# Designing a nanobody against an Entomospira peptidyl-prolyl cis-trans isomerase

Target sequence: MKISHNSAVIFNYSIKDEHGTLLESNANEHVGYIHGSGTTLPGFEAALDQKEAGYTTTIVLSPEEAFGHHDESLIIQVPIDDFHGQDLSLNMEFVMDEGEADEAGTIVWRISELGDETVTLDGNHPYAGKTLTFDIEVKEVRTATDEELEHGHLHFEGDEHHHHDN

Starting nanobody (both chains numbered sequentially): QVKLQESGGGLVQPGESLTLSCAVSVRLSEFSSLGWYRQAPGKQREMVASIRTSGSTTYLDSVKGRFTVSRDNTKNTVKLQMNSLKPEDTAIYYCNARELLVGRIYNYWGQGTQVTVSS

Predicted complex (target, then binder):
Amino acid sequence: MKISHNSAVIFNYSIKDEHGTLLESNANEHVGYIHGSGTTLPGFEAALDQKEAGYTTTIVLSPEEAFGHHDESLIIQVPIDDFHGQDLSLNMEFVMDEGEADEAGTIVWRISELGDETVTLDGNHPYAGKTLTFDIEVKEVRTATDEELEHGHLHFEGDEHHHHDN
Amino acid sequence: QVKLQESGGGLVQPGESLTLSCAVSVRLSEFSSLGWYRQAPGKQREMVASIRTSGSTTYLDSVKGRFTVSRDNTKNTVKLQMNSLKPEDTAIYYCNARELLVGRIYNYWGQGTQVTVSS
């Protein structure tokens, strides 16, 4: 079966930076996506479109093709008083009140620097500014079930997911 | 659609304990981390506790030793045990599930449960 719109694609992958450092992989987990759903990078989906189980590829995506350049507008300094006495430490994460609650567009800010009177927050994607090497192996291709399309997640063997249990 | 539902909030006295529970509509292994954020009135929503697939945990410094995050992969639940509660812990507590797949980060949120610790 060829990968097309609404295919459930089960795959293995790794992502490395330009120095060969492993950033991400699926380790021993079953992972997959629904093709054409917009949940993966356009370059990743394009590389797998019309391919079959057993296909392997290595693709290199620039920051523009992946997670963008490091954006200085996503590095802000905020007065400590704006936190109203909350405890603050490096790498602490916050959601600022500016976005939709239901989408990947919500920015999670991380404290990157803690000064005496100000806090530096970084809202950049962890992979921002990186050229990324993706190694991909297609393991299985099938049509997504109506339940998977409704829930937006693949259903793997052994998962408990029954409508009558809800 | 991924659905998160919190329960277990309430009004307690200082020094008491609560257990928060979060029911997740999909298998927990879909997420790179699961955890709890909180938001007090007029403050930003802050991470309180996180547990990764590896089982490693991260805690807000002010709750270390008092709060314990755990998960049950067979029941698709995430729990926060909150001991020695203080008035400063008063907030709405949100369950969070963070999906990381091919670099894409999605954060899923519950609707929150109120925890109030009398002053």
């Amino acid at each position: 079966m060829k990968i097309s719109h609404n295919s459930a694609v089960i795959f293995n992958y790794s992502i490395k930076d330009e120095h060969g450092t492993l950033l991400e992989s699926n380790a021993n987990e079953h992972v997959g996506y629904i093709h054409g759903s917009g949940t993966t990078l356009p370059g990743f989906e394009a590389a797998l479109d019309q391919k079959e189980a057993g296909y392997t590829t290595t693709i290199v995506l620039s920051p523009e093709e992946a997670f963008g350049h490091h954006d200085e507008s996503l590095i802000i300094q905020v007065p400590i008083d704006d936190f109203h006495g909350q405890d603050l430490s490096l790498n602490m994460e916050f959601v600022m009140d500016e976005g939709e609650a239901d989408e990947a567009g919500t920015i999670v800010w991380r404290i990157s620097e803690l000064g005496d009177e100000t806090v530096t927050l970084d809202g950049n994607h962890p992979y921002a500014g990186k050229t990324l090497t993706f190694d991909i192996e297609v393991k299985e291709v099938r049509t997504a079930t109506d339940e998977e399309l409704e829930h937006g997640h693949l259903h793997f063997e052994g998962d408990e997911h029954h409508h009558h249990d809800n | 659609q991924v659905k998160l539902q919190e329960s277990g909030g309430g009004l307690v006295q200082p020094g008491e304990s609560l257990t928060l529970s979060c029911a997740v509509s999909v298998r927990l292994s879909e997420f790179s981390s699961l955890g709890w954020y909180r938001q007090a009135p007029g403050k930003q929503r802050e991470m309180v506790a996180s547990i990764r697939t590896s089982g490693s945990t991260t805690y807000l410094d002010s709750v270390k030793g008092r709060f314990t995050v755990s998960r049950d992969n067979t029941k698709n639940t995430v729990k926060l045990q909150m001991n020695s509660l203080k008035p400063e812990d008063t907030a709405i507590y949100y369950c969070n599930a963070r999906e990381l797949l091919v670099g894409r980060i999605y954060n899923y949120w519950g609707q929150g449960t109120q925890v109030t610790v009398s002053s």

All structures and binding outcomes here are computed predictions, not measurements.

## E30S, S32Y, G103P

With E30S and S32Y in CDR1 and G103P in CDR3, the candidate underperforms the starting parent badly in silico. G103's backbone hydrogen-bonds to target E24 and H125, and proline lacks an amide hydrogen to donate. No reliable complex emerges, however, so the cause is uncertain.

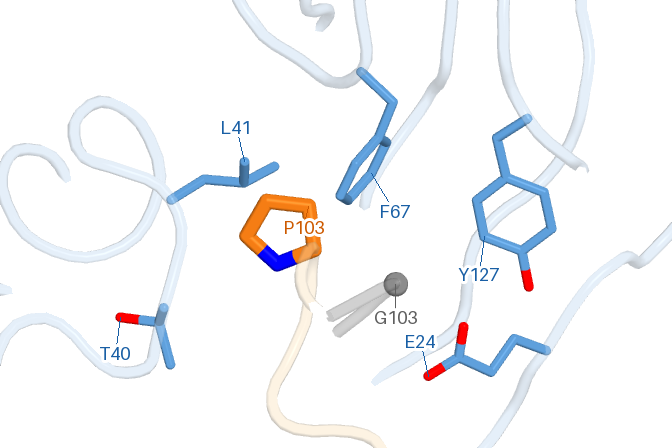
G103P overlaid on the parent's pose near target E24, L41 and F67, with old side chains gray, new ones orange and the target blue. Each close-up shows one of several predicted models, with close polar atoms joined by dashes; some don't hold up in repeat predictions, and the text doesn't count them.

## S32Y, T58N, G103P

Combining S32Y and G103P with T58N in CDR2 comes out behind in the prediction. Y32 only grazes target E24 and H125, while N58 and P103 find no lasting partner. The pose shifts, pulling the binder's N-terminus off target H151 and H153.

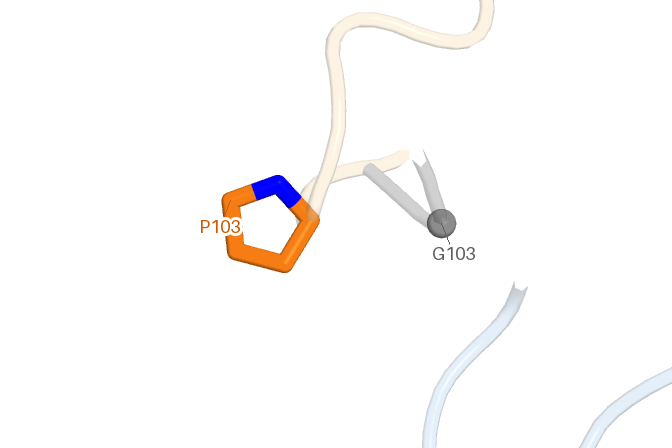
G103P with the parent laid onto the new pose, no target residue being close enough to draw.

## R98Y, R104G, N107V

The CDR3 changes R98Y, R104G and N107V fall far behind in the prediction. They remove R98's salt bridge to target E93 and the side chain resting on target T39. Without a dependable pose, their effects cannot be separated.

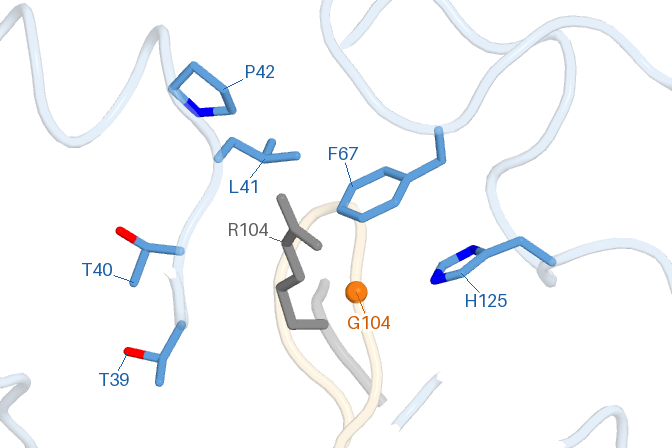
R104G overlaid on the parent's pose near target T39, L41 and H125.

## T58N, R98E, G103P

T58N, R98E and G103P together outperform the parent by a wide margin in silico, making this the new parent. The pose shifts: P103 gives up glycine's hydrogen bonds to lie against target L41, a good nonpolar match, and binder E30 bonds to the backbone of target L154.

Neither N58 nor E98 holds a contact, so the salt bridge to target E93 appears dispensable. T58N and G103P fared worse alongside S32Y, suggesting that context matters.

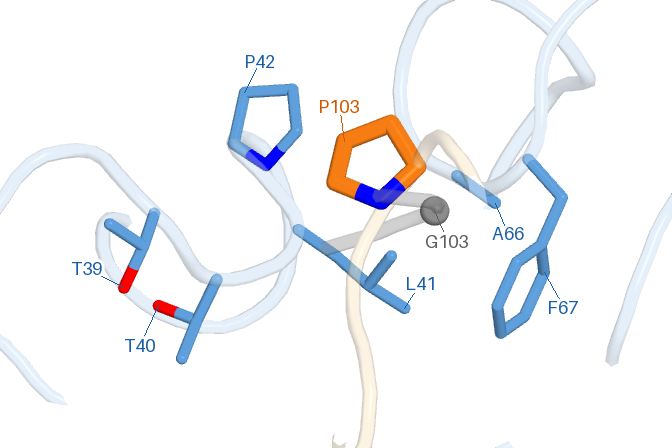
G103P with the parent laid onto the new pose, near target L41, A66 and F67.

## T53Q, S54F, L101H

T53Q and S54F in CDR2, with L101H in CDR3, underperform heavily in silico. L101 sits among target F11, Y13 and F44 and pairs its backbone with L41, whereas the more polar histidine reaches only T39. F54 meets target L23 and E24 but loses the backbone bond to S25, and Q53 loses threonine's hydrogen bonds. Leaving the aromatic pocket is one plausible cost.

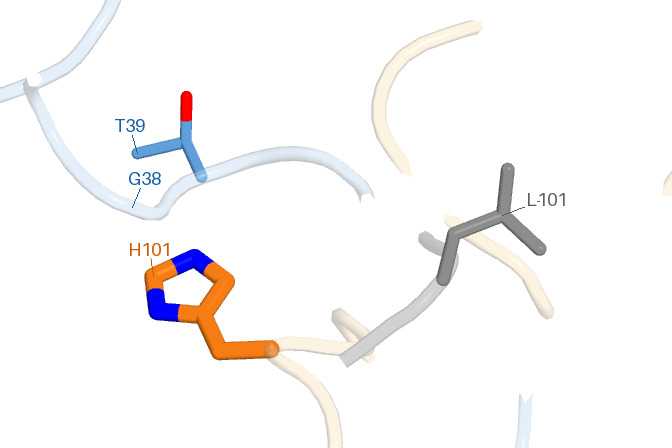
L101H with the parent laid onto the new pose, beside target G38 and T39.

## E30F, T53S, P103D

The prediction puts E30F, T53S and P103D far behind, with no credible docking. Phenylalanine cannot reproduce E30's side-chain hydrogen bonding around target H153, and aspartate would bring charge next to target L41. Either could hurt.

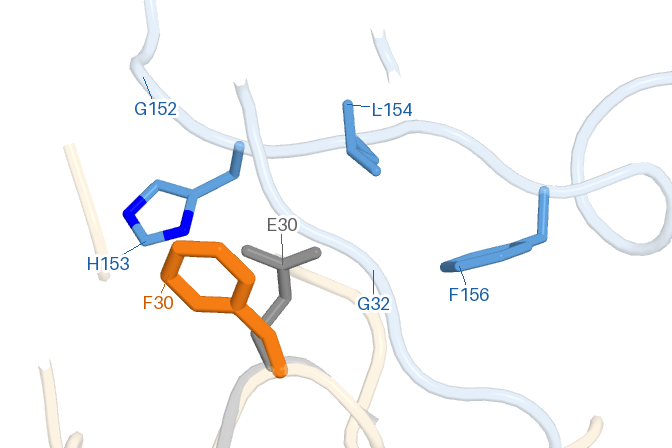
E30F overlaid on the parent's pose near target H153, L154 and F156.

## T53Q, E98K, I105Y

T53Q, E98K and I105Y come out ahead in the prediction and are carried forward. Q53 trades threonine's hydrogen bonds to target Y13 and S25 for a longer reach across N26 and V31. Y105 covers target P126 as well as H125, both natural partners for an aromatic ring. K98 holds no contact, while framework Y37 gains a hydrogen bond to target E93. Credit cannot be assigned to one change.

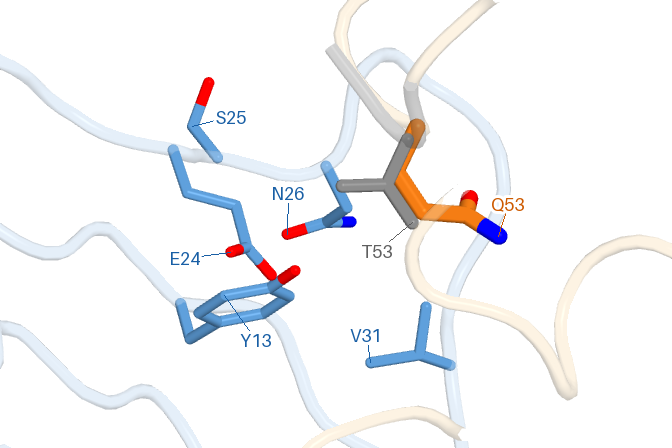
T53Q beside target Y13, S25, N26 and V31.

## Q53T, P103G, Y105I

Reverting three positions with Q53T, P103G and Y105I underperforms the new parent in silico. T53 touches target E29 instead of V31, G103 merely brushes target L41, and binder S54 loses its backbone bond to target S25. I105 still contacts target H125 and P126.

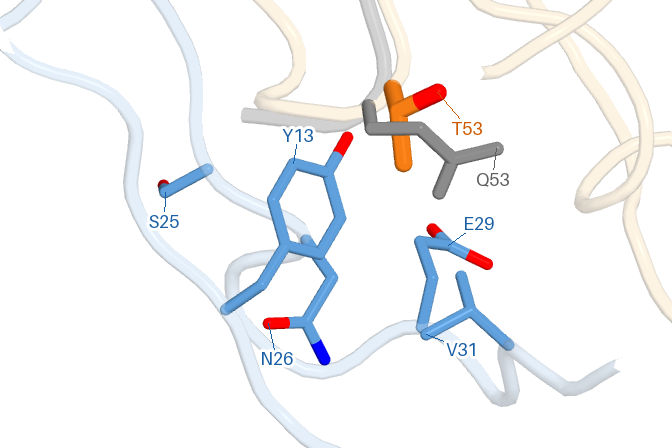
Q53T beside target N26, E29 and V31.

## Q53T, K98E, P103G

Q53T, K98E and P103G finish about level in the prediction, and the parent stays. Contacts with target V31 and L41 again fade at the changed positions, while binder E99 gains a hydrogen bond to target H153 as E30 loses one. Q53 and P103 thus seem replaceable here. The advantage over the previous candidate could reflect Y105, E98 or both.

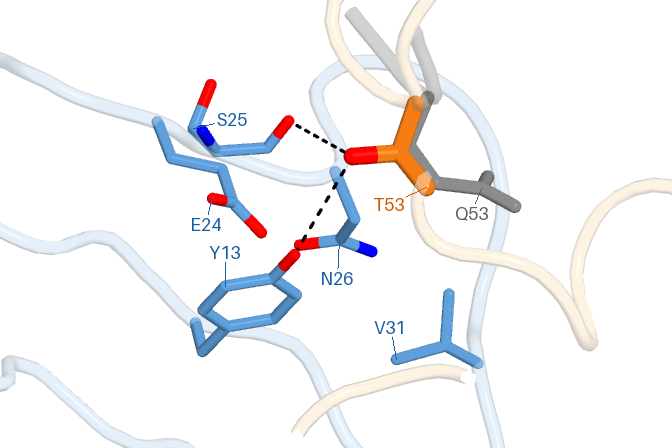
Q53T beside target Y13, S25 and N26.

## Q53N, L100Y, V102P

With Q53N, L100Y and V102P, the candidate trails far behind in the prediction. L100 lies against target Y13 and V31, but tyrosine moves over to F67 and H125, bonding to the backbone of target A66 through G68. N53 and P102 hold nothing, and CDR1 loses contacts with target V31 and H153. The new hydrogen bonds apparently do not compensate.

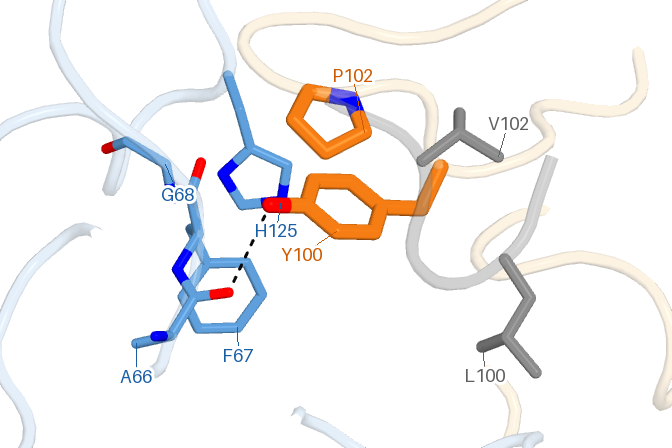
L100Y and V102P with the parent laid onto the new pose, near target A66, F67, G68 and H125.

## L101I, Y105F, Y108L

L101I, Y105F and Y108L underperform severely in silico, yielding no trustworthy pose. Isoleucine branches nearer the backbone than leucine and might fit poorly among target F11, L41 and F44. Position 105 also loses a hydroxyl and 108 a ring, so that remains conjecture.

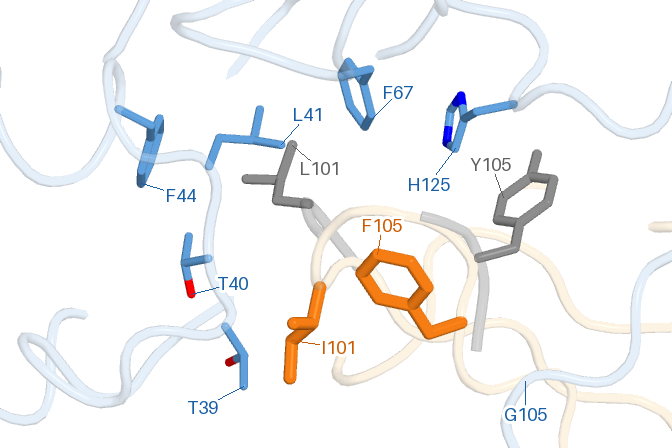
L101I and Y105F overlaid on the parent's pose near target L41, F44 and H125.

## E30F, Q53R, N58T

E30F, Q53R and N58T come out far behind in the prediction. R53 gains a salt bridge to target E24 and a hydrogen bond to Y13. However, F30 touches target H153 without glutamate's hydrogen bond, and binder L100 leaves target Y13 and V31, losses that may outweigh the gains. Position 58 stays out of contact.

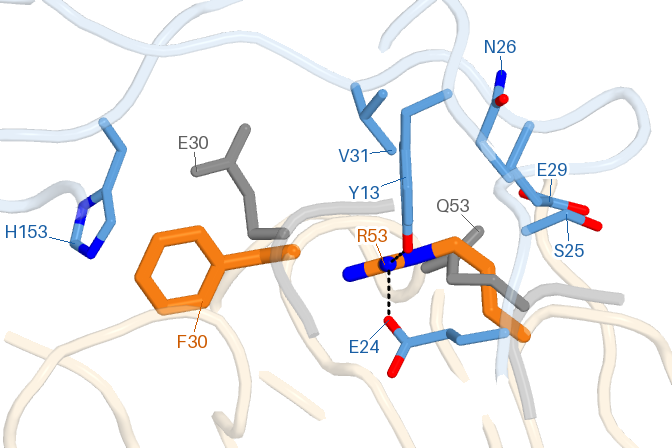
Q53R and E30F with target Y13, E24, V31 and H153.

## S29D, Y106S, Y108D

In silico, S29D, Y106S and Y108D underperform the parent. D29 drops serine's contact with target V31, S106 no longer covers target A104 and G105, and D108 loses a glancing contact with target H153. Binder L100 also leaves target Y13. Extra carboxylates may suit this acidic target poorly.

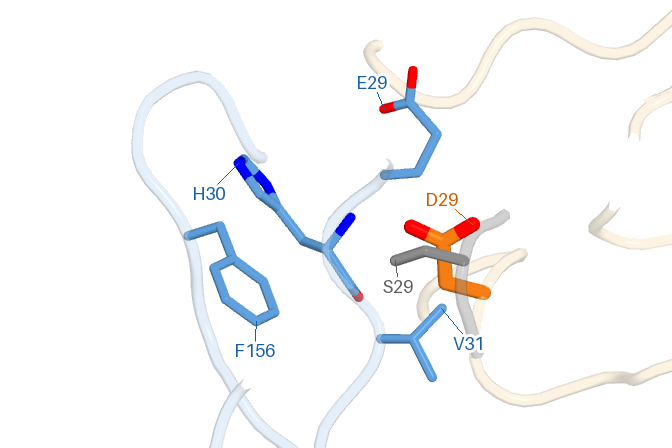
S29D near target E29, H30 and V31.

## S54Q, P103K, Y106R

S54Q, P103K and Y106R land far behind in the prediction, without a convincing complex. Charged chains replace the rings lying against target L41, A104 and G105, and the residue paired with target S25 grows. Merely opposing the target's negative charge seems insufficient.

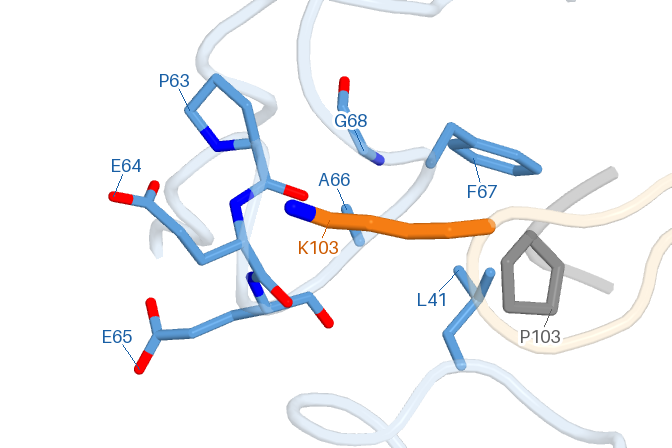
P103K overlaid on the parent's pose near target L41, E64 and F67.

## N58T, P103G, Y105I

The reversions N58T, P103G and Y105I underperform by a large margin in silico. G103 leaves target L41 and regains its backbone bonds to E24 and H125, while I105 keeps tyrosine's partners and T58 touches nothing. Framework Q44 loses target F83 and F94, a distant effect the local contacts do not explain.

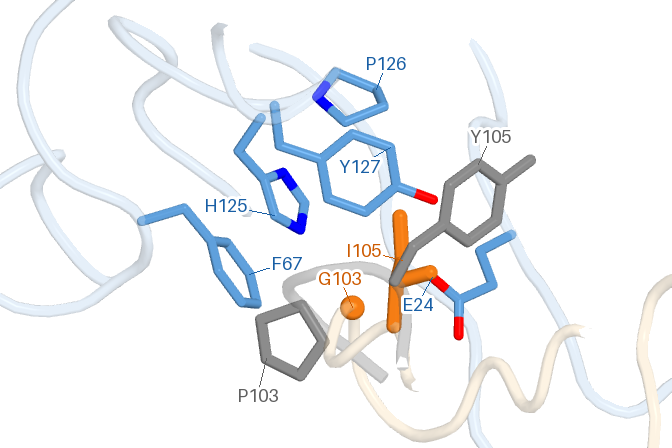
P103G and Y105I with the parent laid onto the new pose, near target E24, H125 and P126.

## The resulting design

The best design carries T53Q, T58N, R98K, G103P and I105Y. It far outperforms the start in silico, with a confidently modelled interface.

Final sequence: QVKLQESGGGLVQPGESLTLSCAVSVRLSEFSSLGWYRQAPGKQREMVASIRQSGSTNYLDSVKGRFTVSRDNTKNTVKLQMNSLKPEDTAIYYCNAKELLVPRYYNYWGQGTQVTVSS

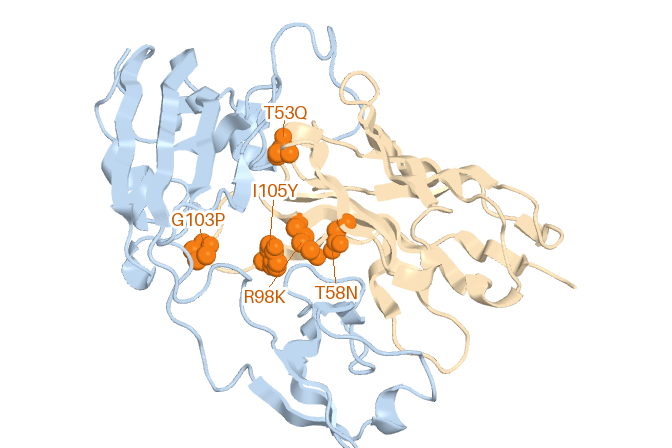
The final complex, with the target pale blue, the binder pale orange and changed side chains as orange spheres.

## What this target wants

The predictions favor nonpolar CDR3 contacts: L101 among target F11, L41 and F44, and L100 against target Y13 and V31. They also favor aromatic Y105 over target H125 and P126, and Y106 over target A104 and G105. P103 and Q53 fit well, though glycine and threonine can substitute in one combination.

Around these, the model favors acidic E30 at target H153, basic R27 at target D159, and small S54 pairing with target S25. The unchanged framework, notably Y37 and residues 43–47, holds target D82–Q86 and E93–D97, partly through backbone pairing.

Since changes always came in groups, the cautions are tentative. The predictions disfavor replacing either CDR3 leucine, putting charge at binder position 103, removing the ring at 106, or trading nonpolar packing for extra polar bonds.